# Mutating a nanobody against an Erysipelotrichia acylphosphatase

Target acylphosphatase, possibly one domain of a larger protein: MVRKYYIFKGRVQGVGFRFTMYREATRLNLTGWVKNLYDGDVEACIQGDEQSINRLLKAMQSGHFIRIESMDVEELEVLPSESSFEMKN

Starting nanobody (VHH): QVQLVESGGGLVQAGGSLRLSCAASGFTSRIYYTYWYRQAPGKEREWVAAIDAKNGSTRYADSVKGRFTISRDNAKNTVYLQMNSLKPEDTAVYYCNVKTIDRSLGVTFYWGQGTQVTVSA

Predicted complex (target, then binder):
């Protein structure tokens, strides 16, 4: 069980990124949230099994219109009370 | 006591320049990003520029590209916004916003009180 904060850079807004992540994270029993940033990036907090997070990131990179060029990653303490994955505006 | 203090606003004629400062003090969590926002009367607050504290990368809103420059002086713990070729539509209160990250606290945002910029025709 790990919790990580991401900033995704590239062609990540206006391409279904947040919805795709919400759907895949929910399917993989991950918790957290995803939100667009004003500068064109997408930020997310993702918590769960590390293998499941890696599967999520692979699925995001396979999106037809999504292009992740780079990402910032920071590790956080687990939030045990978090029980869902949320798509934020 | 975390504080963000903007300064450098004022009245200037169109075509002129101003440099805004955002002085940060009292931070114990790592500064991750610093942003400038502005809000004109009767309008929603809009993003202007960002600087990544880790590597100094900068980004700008399309409306200010080529005219504004964000920069950082780590020794003074201060972020600047150099505004050139100012237009009346740049008139707004300008706000500094700092995003911090901490392993235990997560991501936190801090706002300054703002500094008025007025550009006359």
């Amino acid at each position: 069980m790990v919790r990580k904060y991401y900033i995704f850079k590239g062609r990540v807004q206006g391409v279904g990124f947040r919805f795709t992540m919400y759907r895949e994270a929910t399917r993989l029993n991950l918790t957290g949230w995803v939100k667009n940033l004003y500068d064109g990036d997408v930020e997310a907090c993702i918590q769960g099994d590390e293998q499941s997070i890696n599967r999520l990131l692979k699925a995001m990179q396979s999106g037809h219109f999504i292009r992740i060029e780079s990402m910032d990653v920071e590790e956080l303490e687990v939030l045990p009370s978090e029980s869902s994955f949320e798509m934020k505006n | 006591q975390v504080q963000l203090v903007e300064s450098g606003g004022g009245l200037v004629q169109a075509g002129g320049s101003l440099r805004l400062s955002c002085a940060a003090s009292g931070f114990t969590s790592r500064i991750y990003y610093t942003y400038w926002y502005r809000q004109a009367p009767g309008k929603e607050r809009e993003w202007v520029a960002a600087i990544d504290a880790k590597n100094g990368s900068t980004r700008y809103a399309d409306s200010v590209k080529g005219r504004f420059t964000i920069s950082r002086d780590n020794a003074k713990n201060t972020v600047y916004l150099q505004m050139n070729s100012l237009k009346p539509e740049d008139t707004a209160v300008y706000y500094c916003n700092v995003k911090t990250i901490d392993r235990s606290l997560g991501v936190t945002f801090y706002w300054g009180q703002g500094t008025q910029v007025t550009v006359s025709a």

The site is mostly β-strand. It offers the target's Tyr5, Ile7, Trp33 and Leu37 for packing, with Tyr38 and Leu76 in loops. Its charges are largely negative (Asp39, Asp41, Glu43, Asp72, Glu74, Glu77), with Lys9 an exception.

Nothing here is measured: structures and binding effects alike are computational predictions. Numbering is sequential along each chain rather than by an antibody scheme. Mutated residues always belong to the binder, and each design is built on and compared with the incumbent, the best so far.

## Tyr32Leu/Ser104Ala

Tyr32 in CDR1 packs against target Tyr5, Ile7 and Glu74, while Ser104 in CDR3 hydrogen-bonds to target Glu77. Calculations indicate that Tyr32Leu/Ser104Ala is about neutral toward complex formation, so the starting design stays.

Leu32 keeps only the Tyr5 contact, and Ala104 merely grazes Glu77. Apparently neither the ring nor the serine's hydrogen bond is essential.

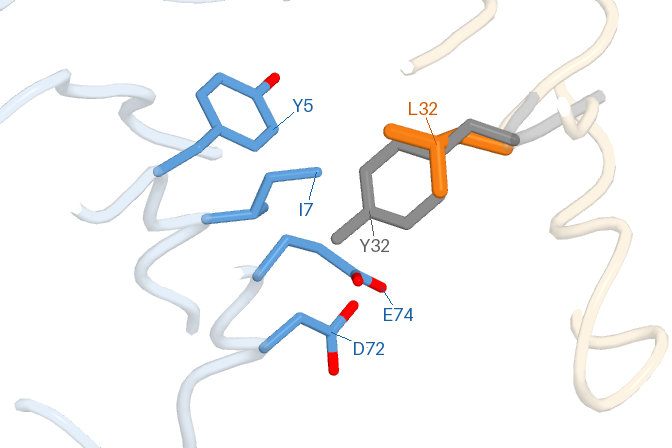
Tyr32Leu beside target Tyr5, Ile7, Asp72 and Glu74, with the old side chain gray, the new one orange and target residues blue. Each close-up shows one of several predicted models, with close polar atoms joined by dashes; the discussion ignores those that don't recur across predictions.

## Tyr32Leu

The same tyrosine, lying against target Tyr5, Ile7 and Glu74, now changes alone. Predicted binding is essentially unchanged, and the incumbent stands.

Leu32 reaches Tyr5 and Glu74, so a sizeable hydrophobic side chain seems an adequate substitute. Comparison with the previous design also suggests that Ser104Ala matters little.

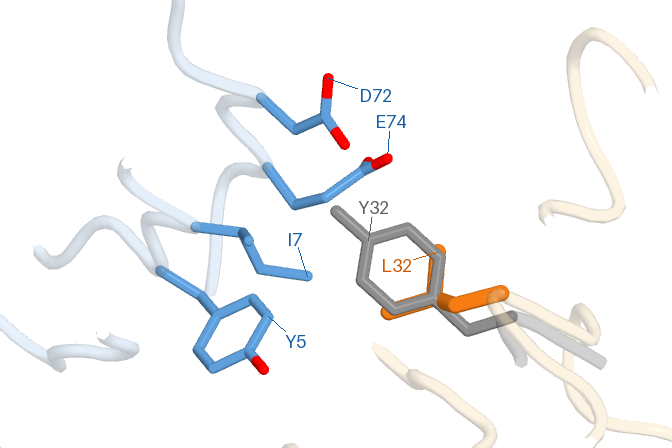
Tyr32Leu with target Tyr5, Ile7, Asp72 and Glu74.

## Tyr32Thr/Asp52Tyr

This design replaces Tyr32 along with CDR2's Asp52, which sits near the like-charged target Asp72. With Tyr32Thr/Asp52Tyr, the complex is expected to form less readily.

Tyr52 packs against Asp72 and hydrogen-bonds to it, but Thr32 makes no lasting contact. Threonine may be too short to reach the strands, though the pair prevents assigning blame.

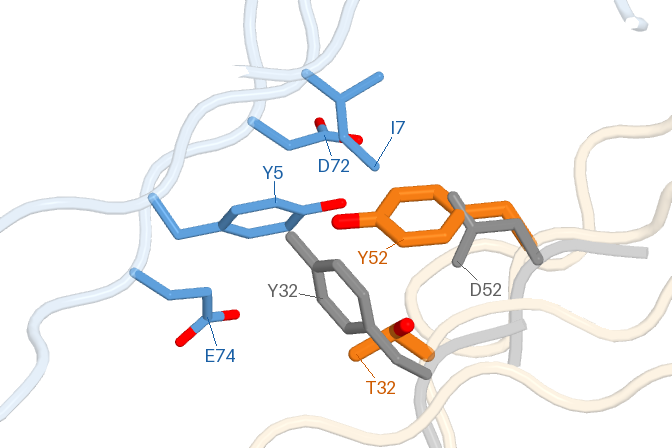
Tyr32Thr/Asp52Tyr with target Tyr5, Ile7, Asp72 and Glu74.

## Tyr32His

Histidine puts a smaller ring where Tyr32 meets target Tyr5, Ile7 and Glu74. Modeling suggests that the binder loses affinity.

The pose is too uncertain to read contacts from. Since leucine is tolerated, histidine's polarity is a plausible cause.

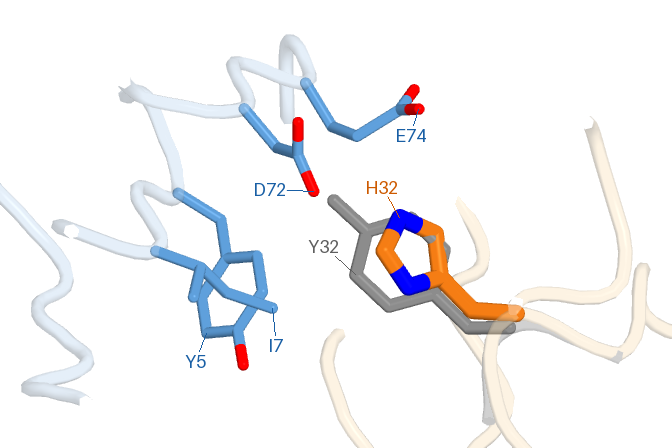
Tyr32His with target Tyr5, Ile7, Asp72 and Glu74.

## Val107Pro

Val107 in CDR3 rests against target Tyr5. With Val107Pro, predicted binding moves upward, and this design becomes the incumbent.

Pro107 keeps Tyr5 and adds target Trp33. Proline rings pack well against aromatic side chains, and the restricted backbone may also steady the loop.

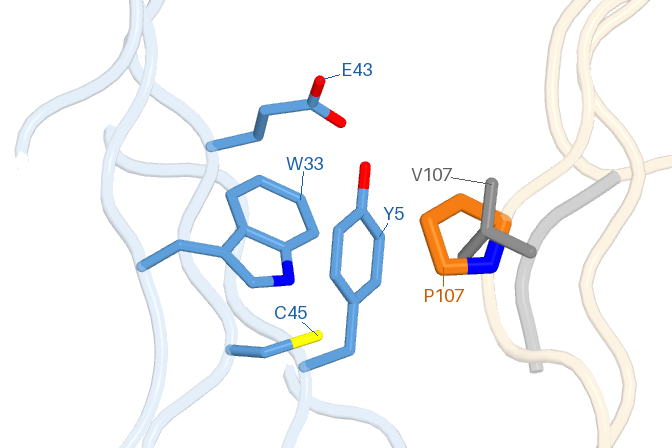
Val107Pro with target Tyr5, Trp33, Glu43 and Cys45.

## Tyr32Asn/Gly106Ser

Tyr32 still covers target Tyr5, Ile7 and Glu74, while Gly106 in CDR3 just brushes target Leu76. Tyr32Asn/Gly106Ser is likely a large setback for binding.

No reliable pose emerges. Asparagine may be too small and polar for this patch, or the loop may need glycine's flexibility next to Pro107.

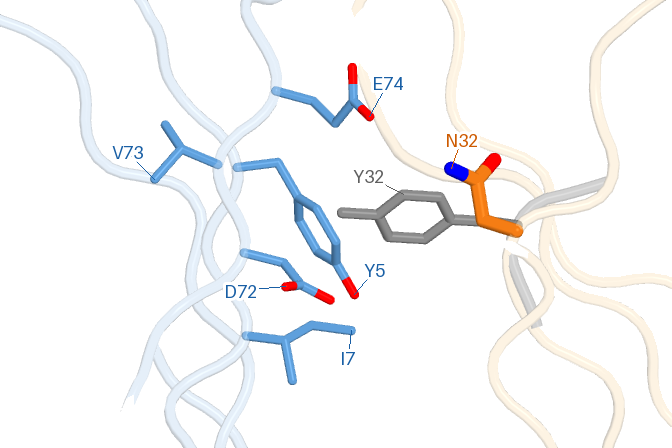
Tyr32Asn with target Tyr5, Ile7, Asp72, Val73 and Glu74.

## Tyr35Arg/Phe109Leu

Tyr35 in CDR1 lightly touches target Asp39, and Phe109 in CDR3 skims target Leu37 and Glu43. Calculations indicate that Tyr35Arg/Phe109Leu strongly disfavors complex formation.

Arg35 forms a salt bridge with Asp39, and Leu109 has no stable contact. Elsewhere, binder Tyr32 and Lys99 lose target Tyr5, and binder Ile101 loses target Leu76. The new ion pair may come at the price of a shifted interface.

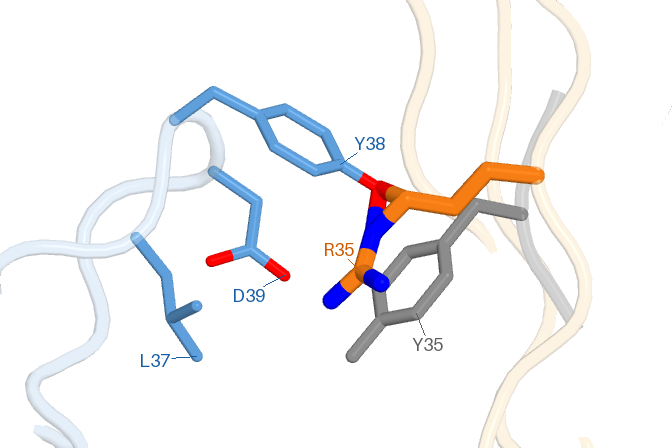
Tyr35Arg with target Leu37, Tyr38 and Asp39.

## Tyr35Asn/Ser104Tyr

Tyr35, at the edge of target Asp39, now changes with Ser104, the hydrogen-bond partner of target Glu77. Predicted binding is much weaker than the incumbent's.

Tyr104 packs against Glu77, while Asn35 has no steady partner. Binder Tyr32 and Ile101 again lose Tyr5 and Leu76, and binder Arg59 loses its salt bridge to Asp39. The recurring losses hint that Tyr35 supports the binding surface, although it never changes alone.

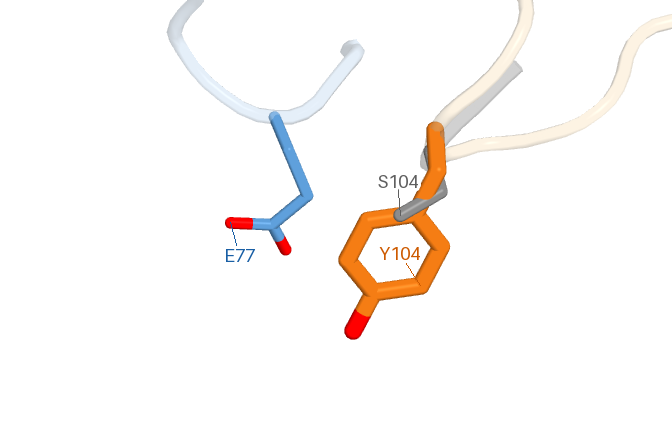
Ser104Tyr with target Glu77.

## Tyr32Trp

Tryptophan enlarges the ring that lies against target Tyr5, Ile7 and Glu74. The complex is predicted to form less readily.

Trp32 keeps those contacts and adds target Asp72, but binder Arg59 and Ile101 lose their hold on target Asp39 and Leu76. Extra bulk probably nudges the binder out of position, so a local gain can cost more elsewhere.

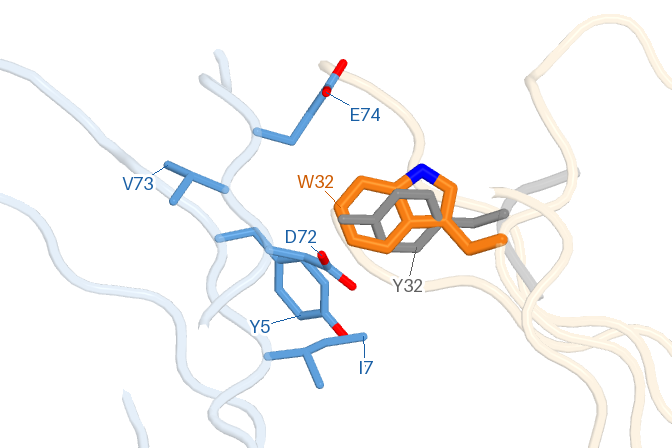
Tyr32Trp with target Tyr5, Ile7, Asp72, Val73 and Glu74.

## Ser104Arg/Pro107Gly

Ser104 hydrogen-bonds to target Glu77, and Pro107 sits against target Tyr5 and Trp33. Modeling suggests a large loss of affinity upon Ser104Arg/Pro107Gly.

Arg104 packs against Glu77 and forms a salt bridge with it, and binder Tyr35 settles onto target Asp39. Gly107, however, makes no consistent contact. Lost aromatic packing and a looser loop plausibly outweigh the gains.

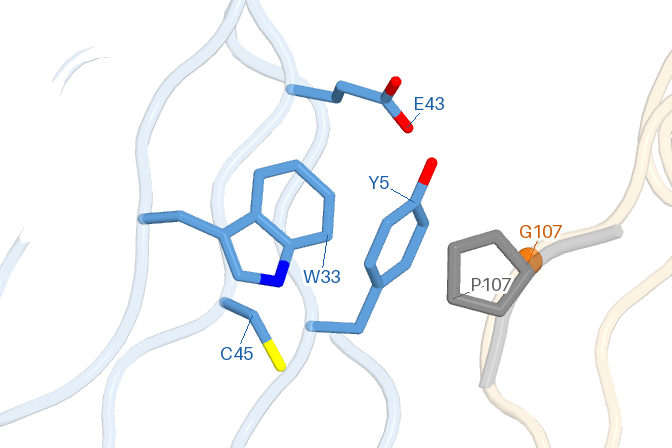
Pro107Gly with target Tyr5, Trp33, Glu43 and Cys45.

## Arg59Asn

Arg59 in CDR2 forms salt bridges with target Asp39 and Asp41 and hydrogen-bonds to the Asp39 backbone, despite lying near the positive target Lys9. With Arg59Asn, predicted binding drops sharply.

Asn59 keeps only the backbone hydrogen bond, and binder Tyr32 and Ile101 slip off target Tyr5 and Leu76. This single mutation suggests that the salt bridges anchor the wider interface and more than repay any repulsion from Lys9.

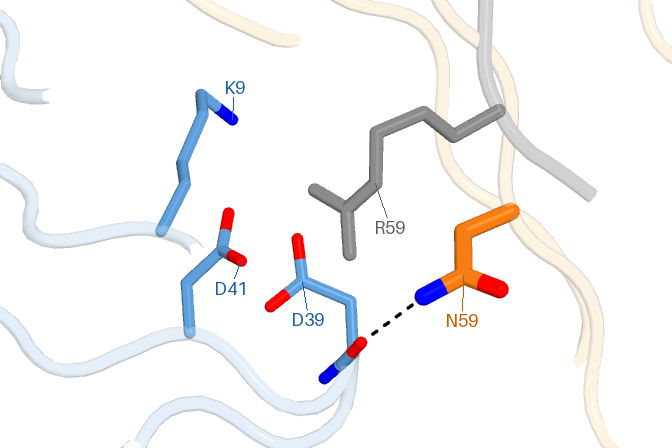
Arg59Asn with target Lys9, Asp39 and Asp41.

## Asp52Asn/Thr108Asp

Asp52 lies near the negative target Asp72, while Thr108 in CDR3 has no regular contact. Asp52Asn/Thr108Asp is likely an improvement, and both mutations join Pro107 in the incumbent.

Asn52 only grazes Asp72, and Asp108 stays clear of the target. Binder Tyr33 gains packing against Asp72, while binder Arg59 and Lys99 lose hydrogen bonds to the target's Asp39 backbone and Tyr5. Relief of charge repulsion is a reasonable explanation, but Asp108 may also contribute.

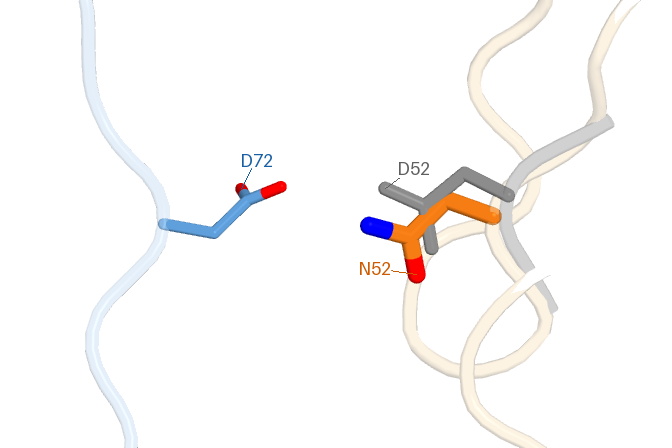
Asp52Asn with target Asp72.

## Ser104Ala/Phe109Asn

Ser104 hydrogen-bonds to target Glu77, and Phe109 by now has no steady contact. Calculations indicate that Ser104Ala/Phe109Asn favors complex formation, so both mutations carry forward.

Ala104 brushes target Glu77 and Leu79, and Asn109 finds no partner. These contacts do not explain the gain. Ser104Ala looked neutral earlier, which hints at Asn109, but the background has since changed.

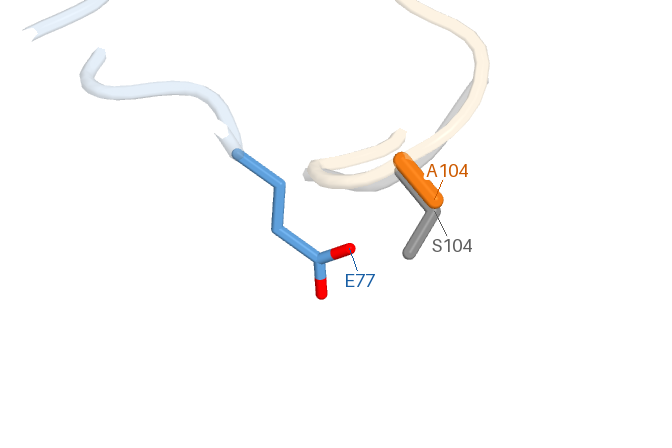
Ser104Ala with target Glu77.

## Tyr32Leu/Asn109Asp

Tyr32 packs against target Tyr5, Ile7 and Glu74, while Asn109 has no settled contact. Predicted binding is roughly unchanged with Tyr32Leu/Asn109Asp, and the incumbent stays.

Leu32 again holds Tyr5 and Glu74, and Asp109 comes near the like-charged target Glu43. Binder Arg45 gains packing against target Tyr38, while binder Lys54 loses a salt bridge to Glu74. These effects may be small or may cancel.

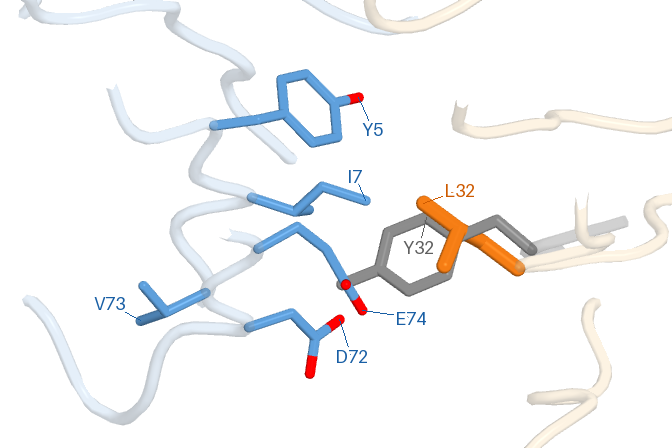
Tyr32Leu with target Tyr5, Ile7, Asp72, Val73 and Glu74.

## Tyr33Gly/Pro107Leu

Tyr33 in CDR1 packs against target Ile7 and Asp72 and hydrogen-bonds to target Lys9 and Asp72. Pro107 meets target Tyr5 and Trp33. With Tyr33Gly/Pro107Leu, the complex is expected to form far less readily.

Leu107 keeps both aromatic partners, but Gly33 loses all steady contact. Binder Lys54 and Arg59 lose salt bridges to target Glu74 and Asp39, although binder Tyr32 and Trp47 pick up target Asp72 and Tyr38. Removing the tyrosine looks the likelier cause, though losing proline's rigidity could add to it.

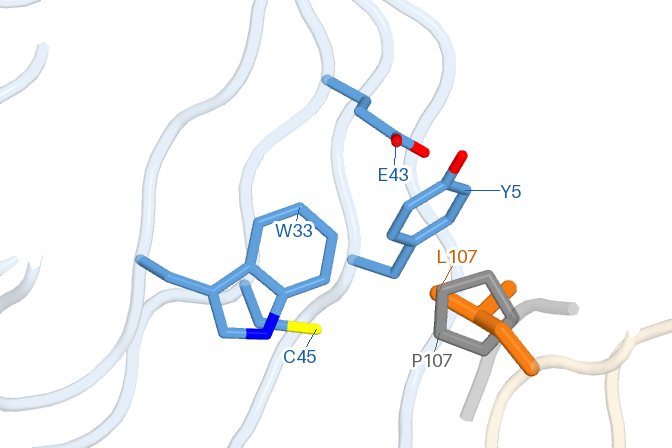
Pro107Leu with target Tyr5, Trp33, Glu43 and Cys45.

## Tyr33Arg/Arg103Phe

Tyr33 spans target Ile7, Lys9 and Asp72, while Arg103 in CDR3 makes a backbone-to-backbone hydrogen bond with target Glu77. Modeling suggests that the binder loses affinity upon Tyr33Arg/Arg103Phe.

Arg33 keeps Ile7 and forms salt bridges with target Asp39, Asp41 and Asp72, but sits near the positive Lys9. Phe103 keeps the backbone bond and packs along target Glu75, Leu76 and Glu77. Further contacts appear elsewhere, so the loss is hard to explain from contacts alone. Repulsion from Lys9 or the cost of burying charge may be involved.

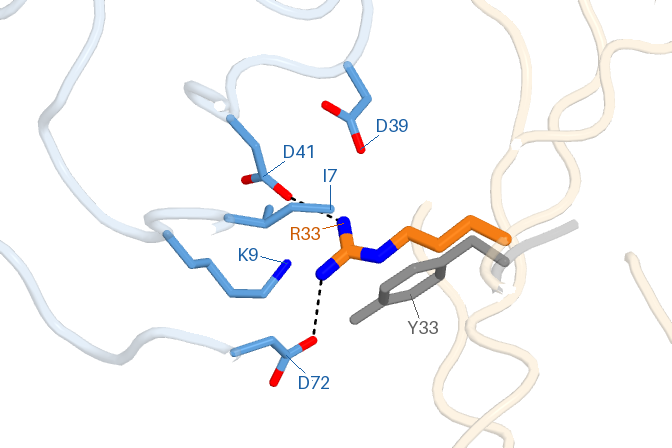
Tyr33Arg with target Ile7, Lys9, Asp39, Asp41 and Asp72.

## What the target wants from a binder

The best design overall carries Asp52Asn/Ser104Ala/Val107Pro/Thr108Asp/Phe109Asn. It is predicted to bind far better than the start, with a confidently modeled interface.

Final sequence: QVQLVESGGGLVQAGGSLRLSCAASGFTSRIYYTYWYRQAPGKEREWVAAINAKNGSTRYADSVKGRFTISRDNAKNTVYLQMNSLKPEDTAVYYCNVKTIDRALGPDNYWGQGTQVTVSA

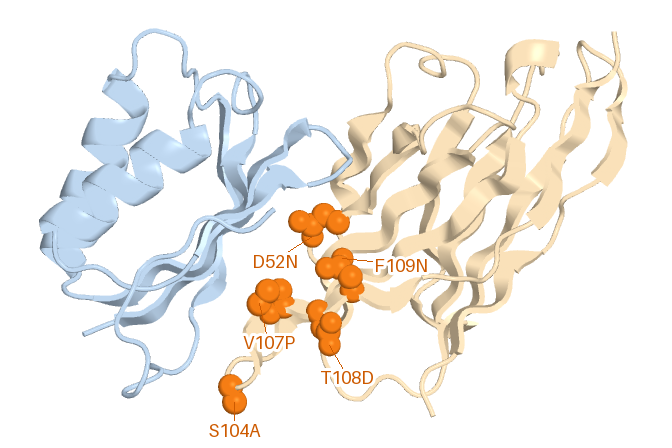
The final complex, with the target pale blue, the binder pale orange and side chains that differ from the start as orange spheres.

The predictions favor close packing around target Tyr5, Ile7 and Trp33. Binder position 32 suits tyrosine or leucine, and position 107 favors proline. Binder Tyr33 combines packing with hydrogen bonds to target Lys9 and Asp72. Binder Ile101 covers target Tyr5, Glu74 and Leu76, and framework Tyr37 and Trp111 meet target Tyr38, though these three go untested.

Around that packing, the predictions favor positive side chains facing the target's acids. The clearest case is binder Arg59 against target Asp39 and Asp41. Binder Arg30 and Lys54 also pair with target Glu74, and binder Lys99 with target Glu43. Near target Asp72, a neutral asparagine at position 52 appears preferable to aspartate, and position 104 needs no hydrogen bond.

The predictions argue against small or polar replacements at position 32, against tryptophan there, and against removing Arg59. Replacing Tyr33 or Tyr35, or putting glycine at 107, also looks risky, though that evidence comes from paired mutations. An added salt bridge is no guarantee: every design that introduces an arginine gains one, yet is predicted to bind less well.